Client: The target is a DUF3846 domain-containing protein from Streptomyces, possibly just one domain of it: MPATNLALVIRPDASFDVIDWPEEMRSTLYTLYTALRCDHVDVVDVSPELSMWLDGSGITIGVPIDVPATKLYAVANGRAHQFYYGTVVITGGVDRHGDTIGLTREQCEMVLGMIGIEIPEIPHQHTK

The starting design is a 64-residue minibinder: QKYKFSPDQLKQIAILIFQFFDPKDFEEALKRFSPDVVEEILKLLPFYDEDGWSFRDFLRRRRR

Modelled complex:
């Protein structure tokens, strides 16, 4: 069985880090707070298998749009409703106890592939 | 938002809007940008400036 011991940090500048997702659930909030540099988190359900965690303060003034994070949501859902801002952490979904699980290596590769997929060029030129 | 966006950032934002946002979500999302930035984003979207087309009709065409 592939281990679910990873998470992805995705930043507005498109940089990323693969980090360890702790086996002990009491360590998961500390991991999120450290990676996001915040003291409150919100979660967005990207899909049943993917959760996106972000700063729960709601402060977006002066915070750059996270285009890769927004693209991940849009590709996974076929549509988007808003932009996401700042650094995000991608984890797996929840287990049968409601606890957040990490990503497998294959899932990390899938997410990175989804973020790296180019949206087709706008076919008409904006000549004026 | 006052910060300058690179041409690549504006292009990626416009592509996301064109392919994935409904018109109502797009309009709300754009409220956070300065008018100058909004104008730059709109220049990158497919455009019909002839009679008979509206910006809302233009955005609706993103659903193929």
């Amino acid at each position: 069985m592939p281990a679910t011991n990873l998470a992805l940090v995705i930043r507005p500048d498109a940089s990323f880090d693969v980090i360890d997702w702790p086996e002990e659930m009491r360590s998961t909030l500390y991991t999120l707070y450290t990676a996001l540099r915040c003291d409150h988190v919100d979660v967005v359900d990207v899909s049943p298998e993917l959760s996106m965690w972000l700063d729960g303060s709601g402060i977006t003034i002066g915070v750059p749009i996270d285009v890769p994070a927004t693209k991940l949501y849009a590709v996974a859902n076929g549509r988007a409703h808003q932009f996401y801002y700042g650094t995000v952490v991608i984890t797996g979904g929840v287990d049968r106890h409601g606890d957040t699980i990490g990503l497998t290596r294959e899932q990390c590769e899938m997410v990175l592939g989804m973020i790296g997929i180019e949206i087709p060029e706008i076919p008409h030129q904006h000549t004026k | 938002q006052k910060y300058k966006f690179s041409p690549d950032q504006l292009k990626q934002i416009a592509i996301l809007i064109f392919q994935f946002f409904d018109p109502k979500d797009f309009e709300e999302a754009l409220k956070r940008f300065s008018p100058d930035v909004v104008e730059e984003i709109l220049k990158l979207l497919p455009f019909y400036d002839e009679d008979g087309w509206s910006f809302r009709d233009f955005l609706r065409r993103r659903r193929r």

What is the site like?

Consultant: It spans a target helix, from Val67 to Ala74 and Val75, and loops that include Pro12, Pro64, Ile65 and the stretch from Gly78 to Tyr85. All structures and binding outcomes here are computed predictions, not measurements.

Client: Is F5Y/R32A in the binder a gain or a loss for binding?

Consultant: A predicted gain, so this candidate becomes the reference, the design that further edits build on. The start has no reliable placement on the target. Now binder Tyr5 lies against target Pro64 and Ile65, hydrogen bonding to the Ile65 backbone, and binder Ala32 meets target Phe83. Removing a long, charged arginine may let the binder's second helix approach that ring, though either edit could be responsible.

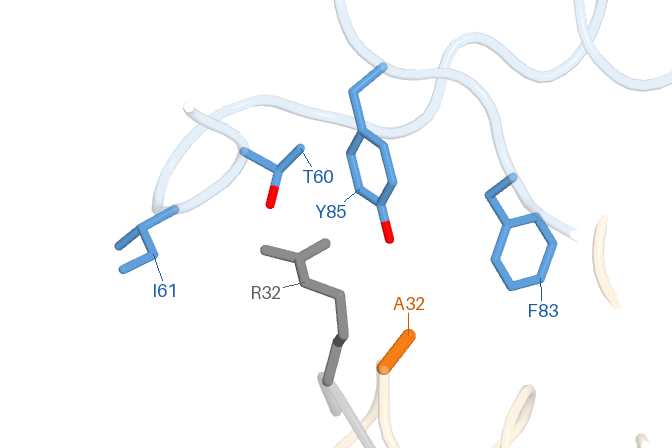
R32A near target Thr60, Phe83 and Tyr85, with the old side chain gray, the new one orange and target residues blue. Throughout, dashed lines are the polar contacts of just the one model drawn; the text goes by what most predictions agree on, which may be fewer bonds.

Client: Would swapping the reference for Y5F/L16F/F20Y/A29F improve our hit?

Consultant: No, a large predicted setback. In the reference, binder Leu16 rests on target Thr70 and Lys71, binder Phe20 on target Ala74, Val75, Gly78 and Arg79, and binder Ala29 on target Phe83. The candidate has no dependable binding mode. Rings at 16 and 29 may crowd the interface, and position 5 also loses its hydroxyl.

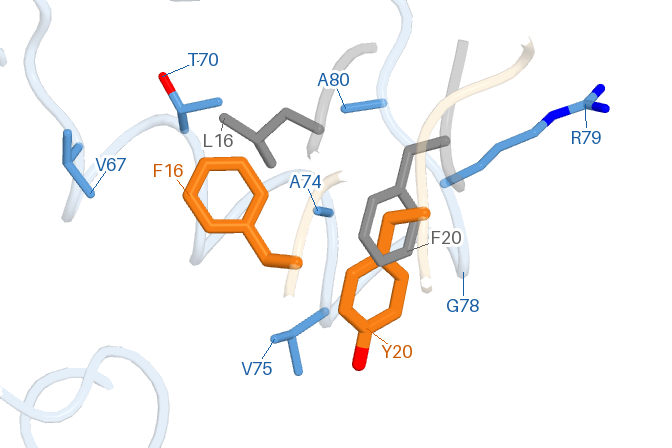
F20Y and L16F near target Thr70, Ala74, Val75 and Arg79.

Client: Your verdict on L16N/F21W: a help, a hindrance or neither?

Consultant: A major hindrance, as modelled. Binder Phe21 normally lies along the target loop from Ala80 to Phe83, but this candidate cannot be placed reliably. Tryptophan may be too bulky there, while asparagine at 16 gives up leucine's nonpolar surface.

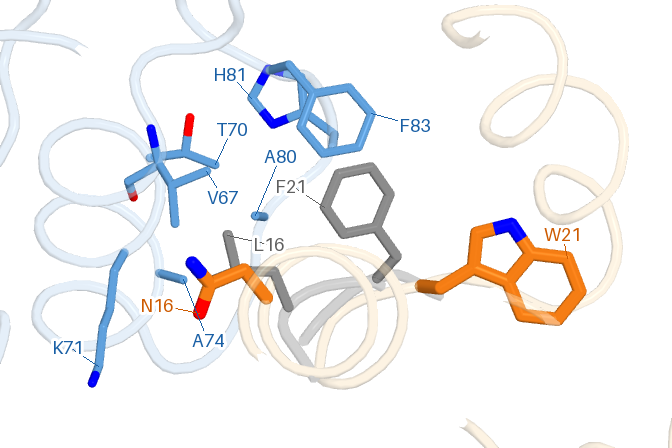
F21W and L16N overlaid on the reference pose, near target Thr70, Lys71, His81 and Phe83.

Client: Does I13Q/F20L/F21Y/A29V raise, lower or preserve binding?

Consultant: It lowers predicted binding sharply. All the edited positions touch the target, with binder Ile13 against target Val67 and Phe83. Added polarity at 13 and 21, or the lost ring at 20, could spoil the fit, but there is no trustworthy complex to show which.

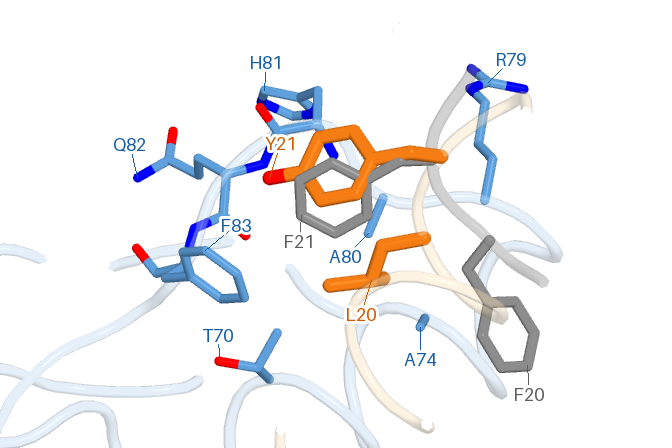
F21Y and F20L overlaid on the reference pose, near target Ala74, Arg79, His81 and Phe83.

Client: What is your best estimate for I15Q/F33L: does it strengthen, weaken or preserve binding?

Consultant: Strengthens, by this prediction, and it becomes the reference. Binder Leu33 keeps the phenylalanine's contacts with target Ile65 and Phe83 and adds target Tyr85, perhaps because a branched side chain fits better than a flat ring. Elsewhere, binder Asp22 gains a salt bridge to target Arg79. Position 15 has no lasting target contact before or after.

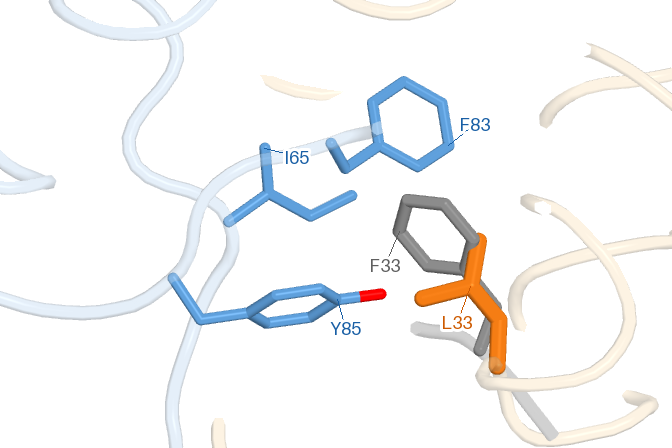
F33L near target Ile65, Phe83 and Tyr85, with the old binder overlaid on the new pose.

Client: In your view, is Q12E/L16I a gain or a loss?

Consultant: Seemingly neither; the prediction is a wash, so the reference stays. Binder Glu12 still touches target Val67 and adds a salt bridge to target Lys71, while binder Ile16 keeps target Lys71 but loses Thr70. These effects may cancel, or each may be small.

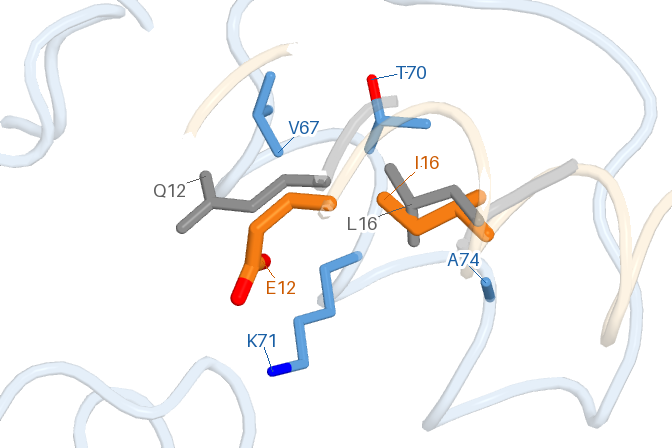
L16I and Q12E near target Val67, Thr70 and Lys71.

Client: Would Y5W/F20E improve on the reference?

Consultant: No, a severe computed setback, with no convincing placement. Glutamate puts a charge where binder Phe20 covers target Ala74 and Val75, and nearby target Arg79 apparently cannot compensate. Tryptophan may also disturb binder Tyr5's hydrogen bond.

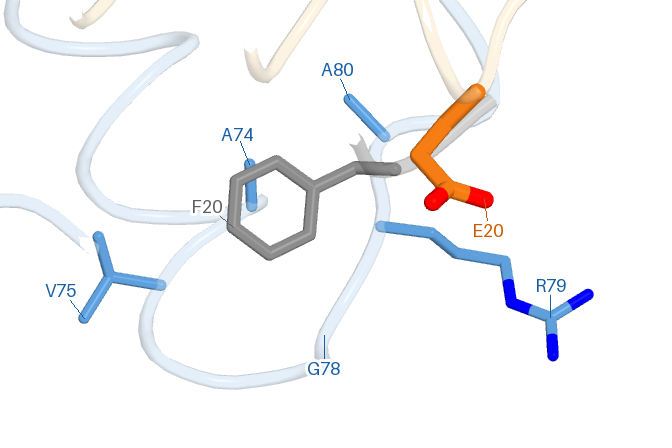
F20E near target Ala74, Val75 and Arg79.

Client: Is K11R/F20Y/D22S/A32H a help, a hindrance or neither?

Consultant: A predicted help, and the new reference. Binder Tyr20 keeps target Ala74, Gly78 and Arg79, though not Val75. Its hydrogen bond to target Ala80 runs between backbones and survives the swap. Binder Ser22 gives up the salt bridge, binder His32 only grazes target Thr60 and Tyr85, and position 11 stays off the interface. The contacts don't explain the gain, but they show that F20Y, earlier part of a losing candidate, can be accommodated.

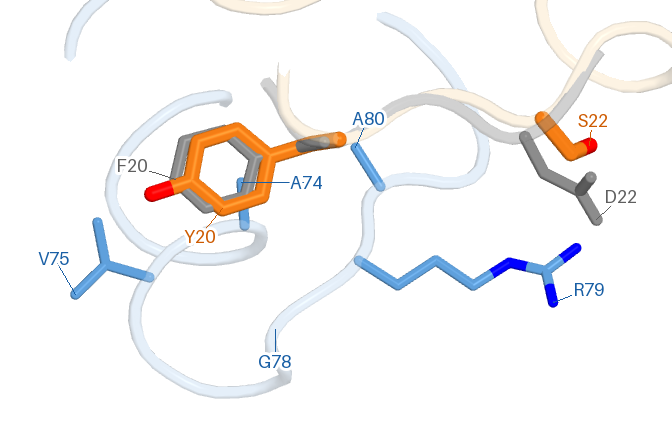
F20Y and D22S near target Ala74, Gly78, Arg79 and Ala80.

Client: Tell me whether P7D/L16I/I17V/F18I raises, lowers or preserves binding.

Consultant: It raises modelled binding, and all these edits enter the reference. Binder Ile16 keeps both target Thr70 and Lys71 this time, and binder Val17 stays on target Phe83. Positions 7 and 18 make no persistent contact. Binder Tyr20 now reaches target Val75, and binder Phe26 reaches target Phe83, suggesting that the helices settle a little differently.

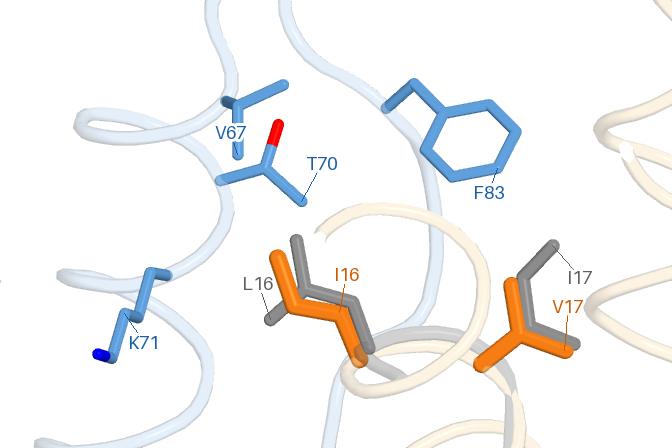
L16I and I17V near target Thr70, Lys71 and Phe83.

Client: Is Y3D/I16Y/Y20F/F21W a gain or a loss?

Consultant: A heavy predicted loss, leaving the binding mode uncertain. It removes binder Tyr3's ring from target Pro64 and enlarges the side chains at 16 and 21. Phenylalanine at 20 serves in earlier references, so it is the least likely culprit.

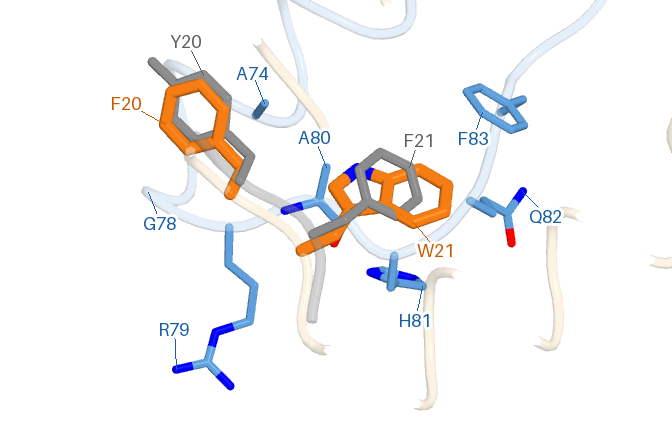
Y20F and F21W near target Ala74, Arg79, His81 and Phe83.

Client: Would switching to Y20R/F21N improve our hit?

Consultant: No, a large setback is expected. The binder's neighboring rings cover much of the target from Ala74 to Phe83, and without them no clear complex emerges. Polar replacements probably sacrifice that packing, and arginine may also repel target Arg79.

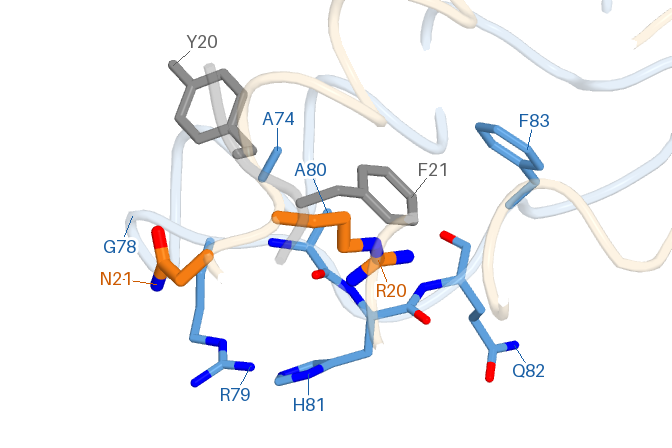
Y20R and F21N overlaid on the reference pose, near target Ala74, Arg79 and Phe83.

Client: Does D8K/L30V help or hinder?

Consultant: Neither, really, in the prediction, so the reference stands. Neither position holds a target contact before or after, which may be why even a charge reversal matters little.

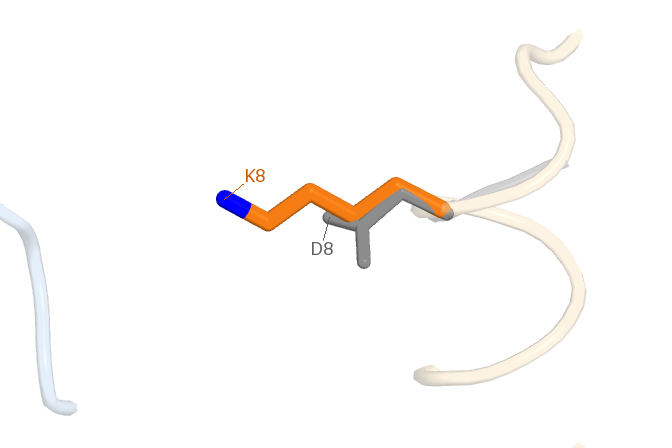
D8K, with no target residue close enough to be drawn.

Client: Does Y5F/I16D/D25W/L33Y raise, lower or preserve binding?

Consultant: It greatly lowers computed binding. The edits remove binder Tyr5's hydroxyl, a possible partner for the target Ile65 backbone, and binder Asp25, which in this reference pairs with target Arg79. They also put charge at 16 and bulk at 33. With the placement unresolved, any of these could contribute.

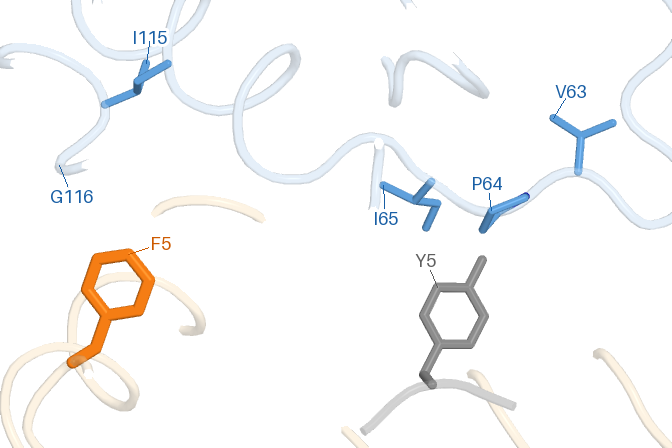
Y5F overlaid on the reference pose, near target Val63, Pro64 and Ile65.

Client: By your estimate, does D8K/Q12E strengthen, weaken or preserve binding?

Consultant: Preserves it, by this prediction, and the reference is unchanged. Binder Glu12 touches target Val67 as glutamine does, with no salt bridge this time, and binder Lys8 stays clear. Binder Phe26 loses target Phe83, apparently at little cost.

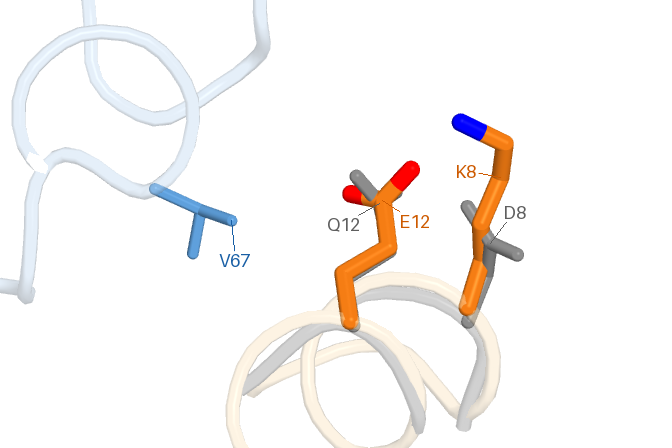
Q12E and D8K, shown with target Val67.

Client: Would you call I16V/F21Y/D25S/A29Y a gain or a loss?

Consultant: A large modelled loss, without a credible docked arrangement. Tyrosines at 21 and 29 may crowd target Phe83, valine has less reach toward target Thr70 and Lys71, and serine cannot form the salt bridge to target Arg79.

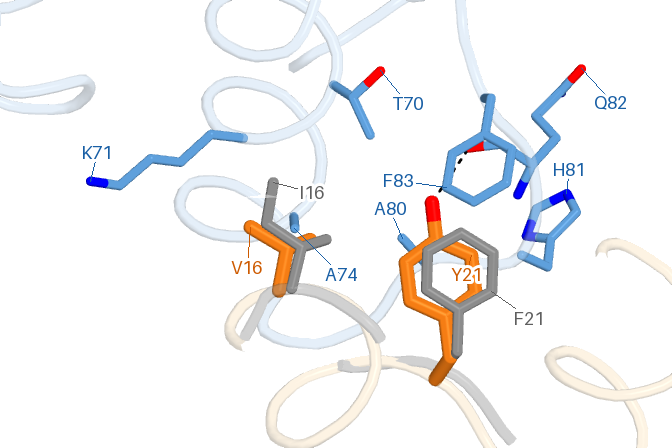
F21Y and I16V near target Thr70, Lys71, His81 and Phe83.

Client: Would Y3H/Q9M/I13V/D25K be an improvement on the reference?

Consultant: No, a predicted setback. Binder His3 lets go of target Pro64. Binder Met9 trades a hydrogen bond to the target Pro12 backbone for contact with target Asp13. The shorter binder Val13 keeps target Phe83 but loses Ile65 and Val67. Binder Lys25 still touches target His81 but cannot pair with target Arg79. These losses plausibly add up.

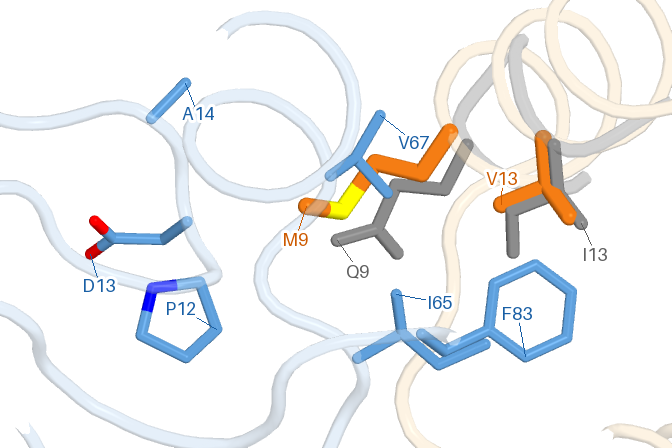
I13V and Q9M near target Pro12, Asp13, Ile65, Val67 and Phe83.

Client: And your verdict on Y3K/Y5L/I13H/F21Y?

Consultant: A serious hindrance to predicted binding, with no settled placement. The binder loses its rings against target Pro64 and gains polar groups at 13 and 21, beside target Phe83. Both changes seem ill suited to nonpolar surfaces.

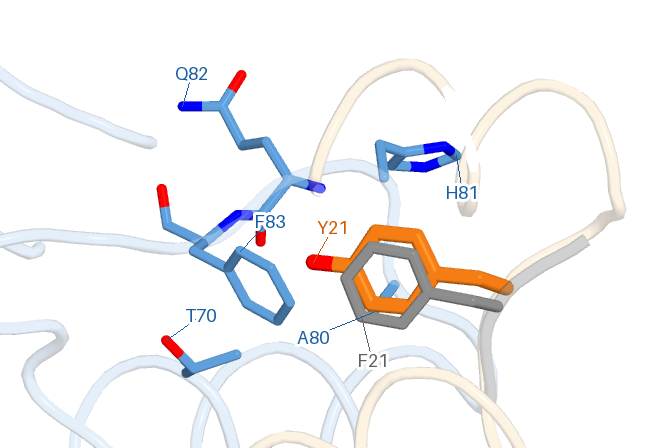
F21Y overlaid on the reference pose, near target Ala80, His81, Gln82 and Phe83.

Client: Which design is best overall?

Consultant: The reference carrying F5Y/P7D/K11R/I15Q/L16I/I17V/F18I/F20Y/D22S/R32H/F33L. It is predicted to bind far better than the start, with a confidently modelled interface: QKYKYSDDQLRQIAQIVIQYFSPKDFEEALKHLSPDVVEEILKLLPFYDEDGWSFRDFLRRRRR

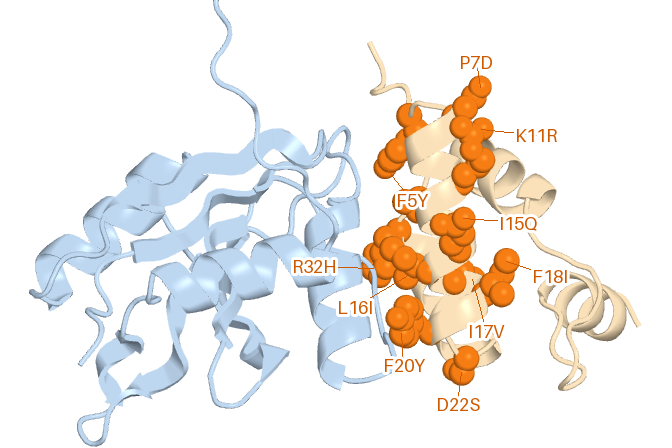
The whole final complex, with the target pale blue, the binder pale orange and side chains that differ from the start as orange spheres.

Client: So what does this target want from a binder?

Consultant: The predictions favor a nonpolar cradle around target Phe83, formed by binder Ile13, Val17, Phe21, Phe26, Ala29 and Leu33. Along the target helix, they favor leucine or isoleucine at binder position 16 and phenylalanine or tyrosine at 20, whose backbone bonds to target Ala80. Binder Tyr3 and Tyr5 cover target Pro64. Polar links complete the interface: binder Tyr5 and Gln9 to the backbones of target Ile65 and Pro12, and binder Asp25 to target Arg79.

They argue against replacing binder Tyr5 or Phe21, since every candidate doing so fares far worse, even with another aromatic. They also disfavor smaller or polar residues at 13, rings or polar groups at 16, charge at 20 and anything larger than alanine at 29. Because the edits always come in combination, these preferences are inferences, and no single edit's effect is isolated.